Scientist: The starting design is a nanobody against the aminoacyltransferase FemA from Bacillales. How does it sit?

Target sequence: MLKLAYIDLENLLEKQKEKTVSLYQALKEAEQKLQENPNSKKSKTKHQQVKQQLEKQEKKLAETEQLIETDGTILDLAAALYIYNEHEMYYLSSGSNPKYNAYMGAYRLQWEMIKFAKEHHIDRYNFYGITGDFSDGAEDAGV

Starting nanobody: EVQLVESGGGVVQPGGSLRLSCVASRISSILLYIAWYRQTPGNQRDWLATIFYTGSTKYADSVKGRFTVSRDNAKNTVYLQMNSLRPEDTALYYCRDGFNGYWGQGTLVTVSS

In silico complex, binder last:
């Protein structure tokens, strides 16, 4: 059984845009309160906090748009090959794109496969690999 | 519905400067982020620069150091200052509202001696 983790950058961008609107509205509210009380330390601090949040969100938007332009709208994060019987699931082979490690594709695959094993009443999960990064977990393959 | 209007295009000699403007046609429109593009005949539109509401900017390597994007939120206007212009900068220049997906009609820049 081959499983793929991917991310849809158009969906991500849409969610980022929604948050950007919310932060823009919070900034306008903070600006209005500051205009009402220009010397308030509380109003100055809140305004700066919201502005910093919006700046961080704008950087996320820019990063996502850059990835769409260079890599397309669908990013393949990780792939793994699993086999199983009614008692055990084996993690045989995997690959991830290190360029996209920040999206945690390998963690997502392991989480989905643990949910799959529970749903299919598989009693054991066996890592069949002892070298490399954490996704290759060192475990006795002695079955 | 929001329309974007570019202006400031024209003919300039190599090494010259131009300043383009991008204005939303409705004053109630909010330019959350605006990108500049250019297009030559037969080619796709090339991204040049982006400016966000807070004033943060990003530039394509091909124009970094020569072009500067800025905004005046009170006038709902974004500017593209183009310096040290080259014949290869001859193109139709567009602004795009990246948030809503709207394009302007474009303004022509010609760099020739």

Colleague: It lies against target helices. In CDR1, Ile30 and Leu32 touch target Tyr24, while Tyr33 hydrogen-bonds to target Glu65. In CDR2, Phe52, Tyr53 and Thr54 gather around target Glu58, and Lys58 hydrogen-bonds to target Gln66. CDR3's Phe99 meets target Lys17 and Val21. Numbering is sequential along each chain, not an antibody scheme. All structures and outcomes here are computed, not measured.

Scientist: What happens with glutamate in place of Tyr33, phenylalanine for Tyr53, alanine for Ser56 and aspartate for Phe99?

Colleague: Computed binding goes down sharply, and no reliable pose emerges. Two aromatic contacts give way to acids, one near target Glu65, so repulsion may contribute.

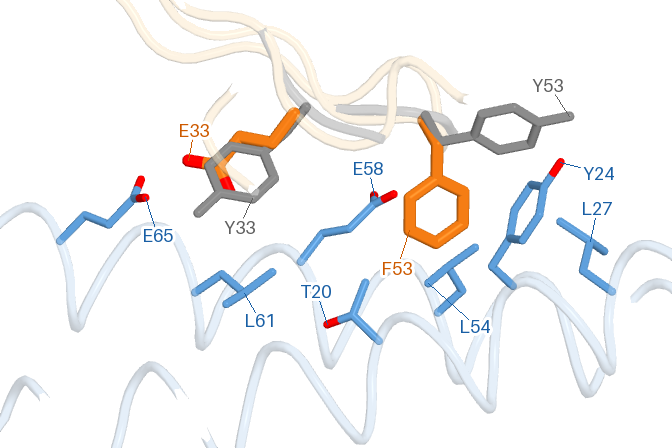
Binder Tyr53Phe and Tyr33Glu overlaid on the earlier pose near target Tyr24 and Glu65, with old side chains gray, new ones orange and target residues blue. The close-ups each come from a single predicted structure, whose polar contacts are dashed; the discussion ignores those that don't recur across predictions.

Scientist: And isoleucine in place of Thr54?

Colleague: The modelled interface deteriorates. Threonine makes backbone and side-chain hydrogen bonds to target Glu58. Isoleucine still touches target Leu54 and Glu55 and reaches Lys51, but loses both bonds, which probably outweighs the added packing.

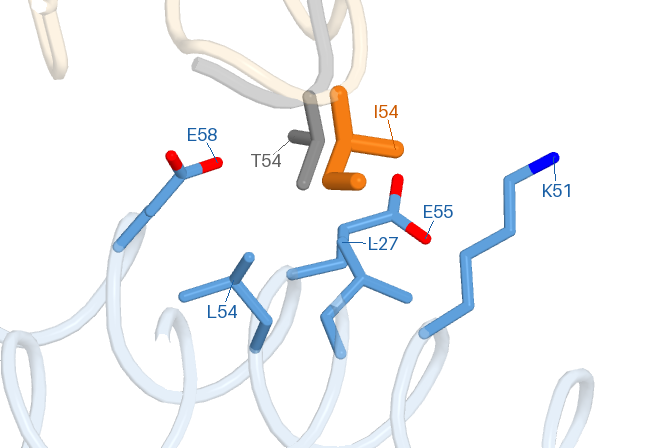
Binder Thr54Ile near target Lys51, Leu54 and Glu58.

Scientist: How about phenylalanine in place of Ile30, with leucine for Tyr53?

Colleague: That variant is inferior by the score, and its placement is uncertain. Both original residues lean on target Tyr24, and Tyr53 also on Leu27, so reshaping them may spoil that fit.

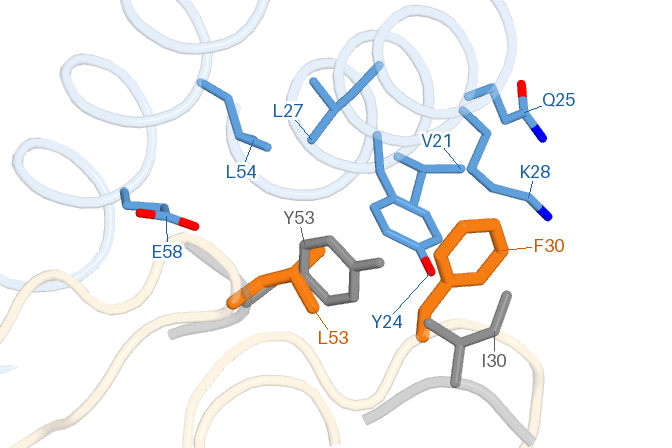
Binder Tyr53Leu and Ile30Phe near target Tyr24 and Leu27.

Scientist: What about threonine in place of Ser29 and isoleucine for Phe99?

Colleague: The modelled interface improves, making this the incumbent, the best design so far. Position 99 keeps packing against target Lys17, trades Val21 for Thr20 and loses its backbone hydrogen bond. Binder Leu32 gains target Val21 and Tyr33 gains target Leu61, though the bond to target Gln66 goes. Position 29 has no lasting contact either way, so repacking around 99 is plausible but not isolated.

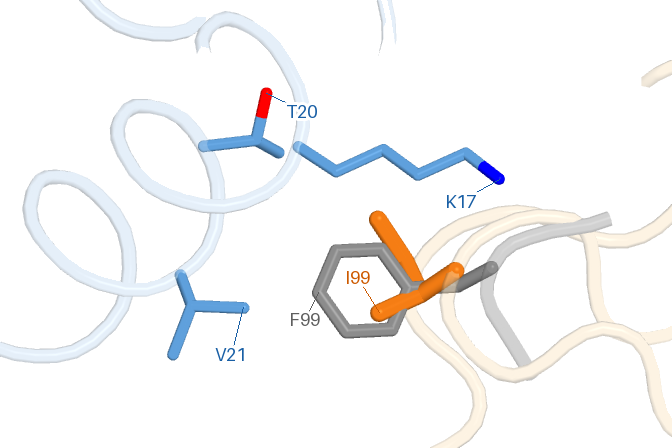
Binder Phe99Ile near target Lys17, Thr20 and Val21.

Scientist: From there, proline in place of Leu32, tyrosine for Phe52, alanine for Ser56 and arginine for Ile99?

Colleague: Computed binding goes down. The nanobody shifts: position 32 loses target Val21, and 99 moves from target Lys17 and Thr20 to Val21 and Tyr24. Binder Tyr53 also leaves target Tyr24. No single substitution can be blamed.

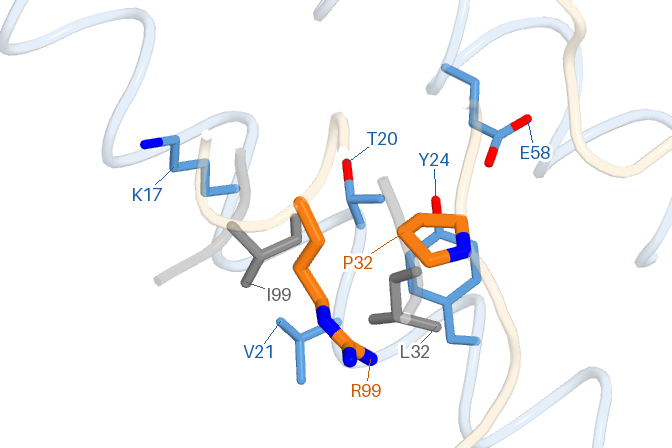
Binder Ile99Arg and Leu32Pro near target Lys17, Val21 and Tyr24.

Scientist: And lysine in place of Gly98?

Colleague: It is predicted to be advantageous, and joins the incumbent. The backbone hydrogen bond to target Lys17 remains, while the new positive side chain forms a salt bridge with target Glu65, the likely source of the gain. Binder Phe52 also picks up target Leu61.

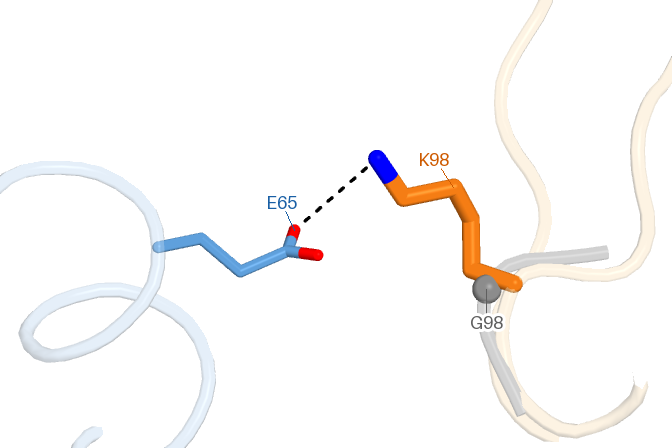
Binder Gly98Lys beside target Glu65.

Scientist: What does phenylalanine in place of Tyr33 do?

Colleague: It is predicted to be tolerated, scoring about level, so the incumbent keeps tyrosine. The hydrogen bond to target Glu65 disappears, but the ring still rests on Leu61 and Glu65. The hydroxyl seems dispensable.

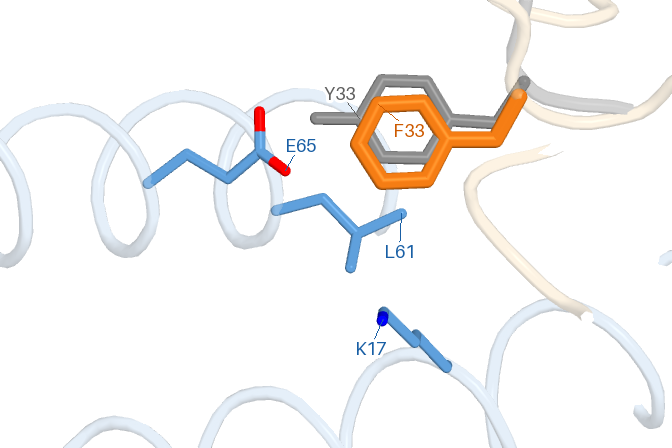
Binder Tyr33Phe near target Leu61 and Glu65.

Scientist: And asparagine in place of Thr54?

Colleague: The modelled interface deteriorates severely, leaving no dependable pose. Asparagine can donate hydrogen bonds, so polarity alone appears insufficient. Target Glu58 may need a hydroxyl at threonine's shorter reach.

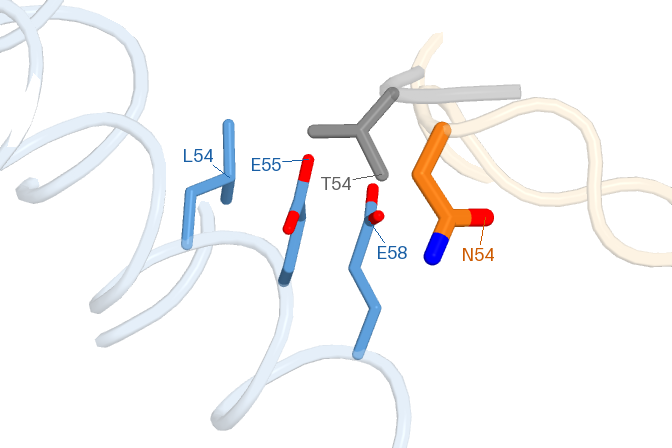
Binder Thr54Asn near target Leu54, Glu55 and Glu58.

Scientist: How does tyrosine in place of Leu32 fare?

Colleague: It is computed to be highly unfavorable. Tyrosine keeps target Tyr24 but loses Val21. Binder Ile30 comes off Tyr24, and Thr54 loses its backbone bond to target Glu58. The ring is probably too bulky here.

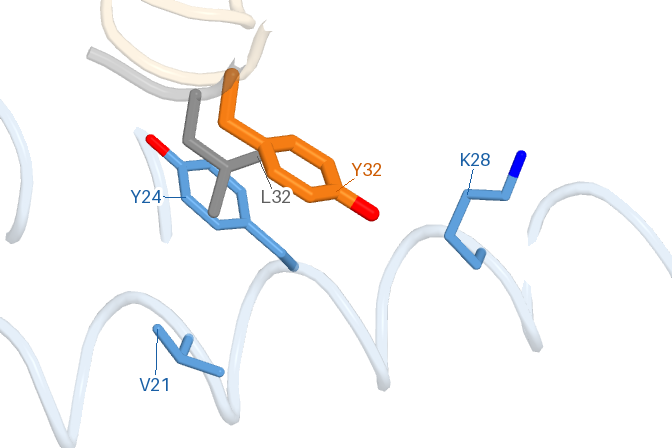
Binder Leu32Tyr near target Val21 and Tyr24.

Scientist: What about leucine in place of Ile30, aspartate for Leu32, phenylalanine for Tyr53 and serine for Thr54?

Colleague: That variant is far inferior by the score. Serine preserves both bonds to target Glu58, and Phe53 trades target Leu27 for Thr20, Val21 and Leu54. However, Leu30 disengages and Asp32 loses target Val21. A charge on this hydrophobic patch may be costly, though its share is unknown.

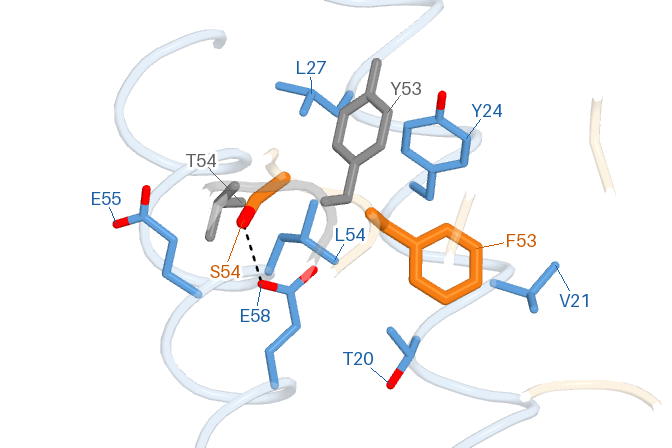
Binder Tyr53Phe and Thr54Ser near target Tyr24, Leu54 and Glu58.

Scientist: And valine in place of Ile30, glutamine for Tyr33, aspartate for Phe52 and phenylalanine for Tyr53?

Colleague: Computed binding drops steeply, without a trustworthy pose. Both rings that covered target Leu61 are gone, and Asp52 might repel target Glu58.

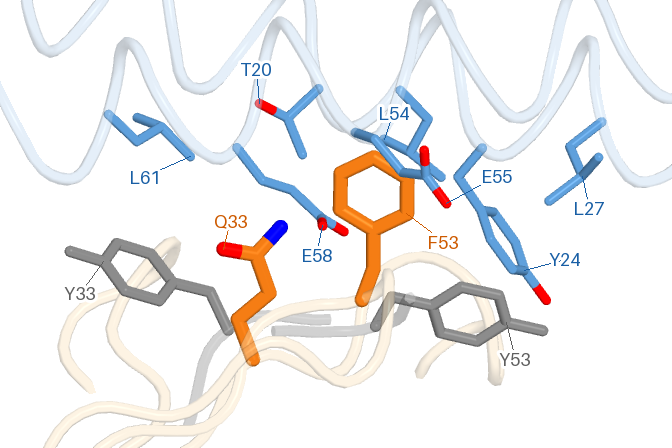
Binder Tyr53Phe and Tyr33Gln overlaid on the earlier pose near target Tyr24, Glu58 and Leu61.

Scientist: What about threonine in place of Ile30, with leucine for Phe52?

Colleague: The pair is computed to be unfavorable. Thr30 adds a hydrogen bond to target Tyr24, and binder Lys58 regains target Gln66. But Leu52 keeps only target Glu58, giving up Leu61 and Ala62, and Ile99 loses target Thr20. The lost packing may dominate.

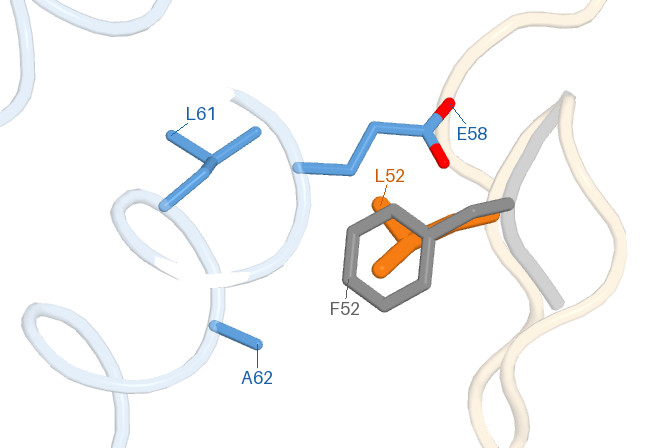
Binder Phe52Leu near target Glu58, Leu61 and Ala62.

Scientist: And methionine in place of Leu32, lysine for Tyr33, aspartate for Lys98 and lysine for Ile99?

Colleague: This is predicted to be very damaging, and no convincing pose results. Asp98 cannot keep the salt bridge to target Glu65, and Lys99 would bring positive charge near target Lys17. Either could contribute.

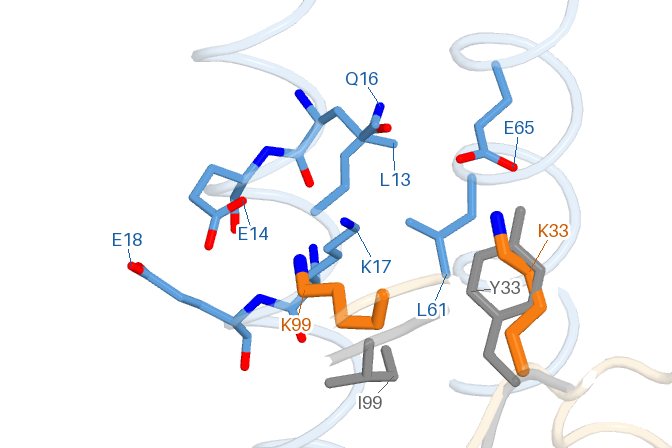
Binder Tyr33Lys and Ile99Lys overlaid on the earlier pose near target Lys17, Leu61 and Glu65.

Scientist: What about threonine in place of Ile30, phenylalanine for Tyr33, leucine for Phe52 and valine for Ser56?

Colleague: Computed binding goes up, and all four enter the incumbent. Thr30 bonds to target Tyr24, Phe33 loses its hydrogen bond but adds target Lys17, and Leu52 again touches only target Glu58. Val56 packs against target Glu58 and Lys59, where serine had no stable contact. Framework Tyr37 and Trp47 now reach target Glu69 and Gln66. Since the other substitutions were neutral or unfavorable earlier, valine may tip the balance, but it is never tested alone.

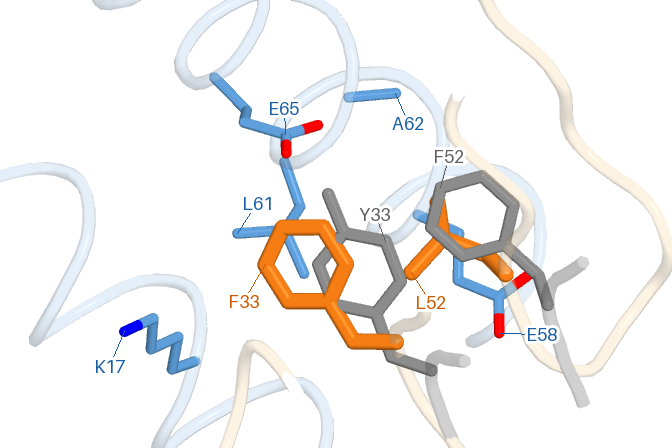
Binder Tyr33Phe and Phe52Leu near target Lys17, Glu58, Leu61 and Glu65.

Scientist: And tyrosine in place of Leu32, valine for Phe33, glutamine for Tyr53 and serine for Thr54?

Colleague: The modelled interface deteriorates greatly, with no credible pose. Tyr32 was already unfavorable alone, and the variant removes rings that contacted target Leu61 and Tyr24.

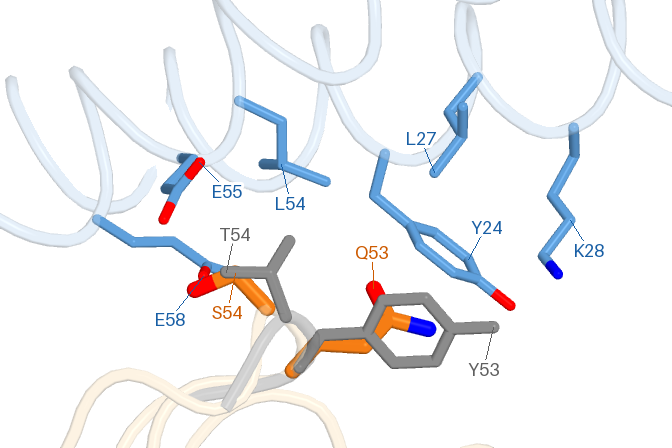
Binder Tyr53Gln and Thr54Ser overlaid on the earlier pose near target Tyr24, Lys28 and Glu58.

Scientist: Which design is best overall?

Colleague: The incumbent carrying Thr29, Thr30, Phe33, Leu52, Val56, Lys98 and Ile99. It is far superior to the start by the score, with a confidently predicted interface.

Final nanobody: EVQLVESGGGVVQPGGSLRLSCVASRISTTLLFIAWYRQTPGNQRDWLATILYTGVTKYADSVKGRFTVSRDNAKNTVYLQMNSLRPEDTALYYCRDKINGYWGQGTLVTVSS

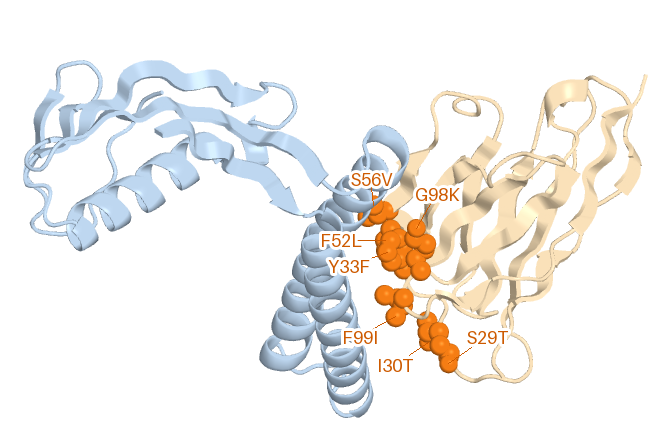
The final complex, with the target pale blue, the binder pale orange and side chains that differ from the start as orange spheres.

Scientist: So what does this target want from a binder?

Colleague: The predictions favor threonine at binder position 54, hydrogen-bonding to target Glu58, and lysine at 98, pairing with target Glu65 and Glu69. They favor an aromatic ring at 33 over target Leu61, and retain Tyr53 and Leu32 against target Tyr24. Branched hydrophobic side chains appear to suit 99, by target Lys17, and 56, by target Glu58 and Lys59, although that evidence comes from combinations, as it does for Thr30 and Leu52. They disfavor isoleucine or asparagine at 54, tyrosine at 32 and, less certainly, acids at 32, 33, 52, 98 or 99.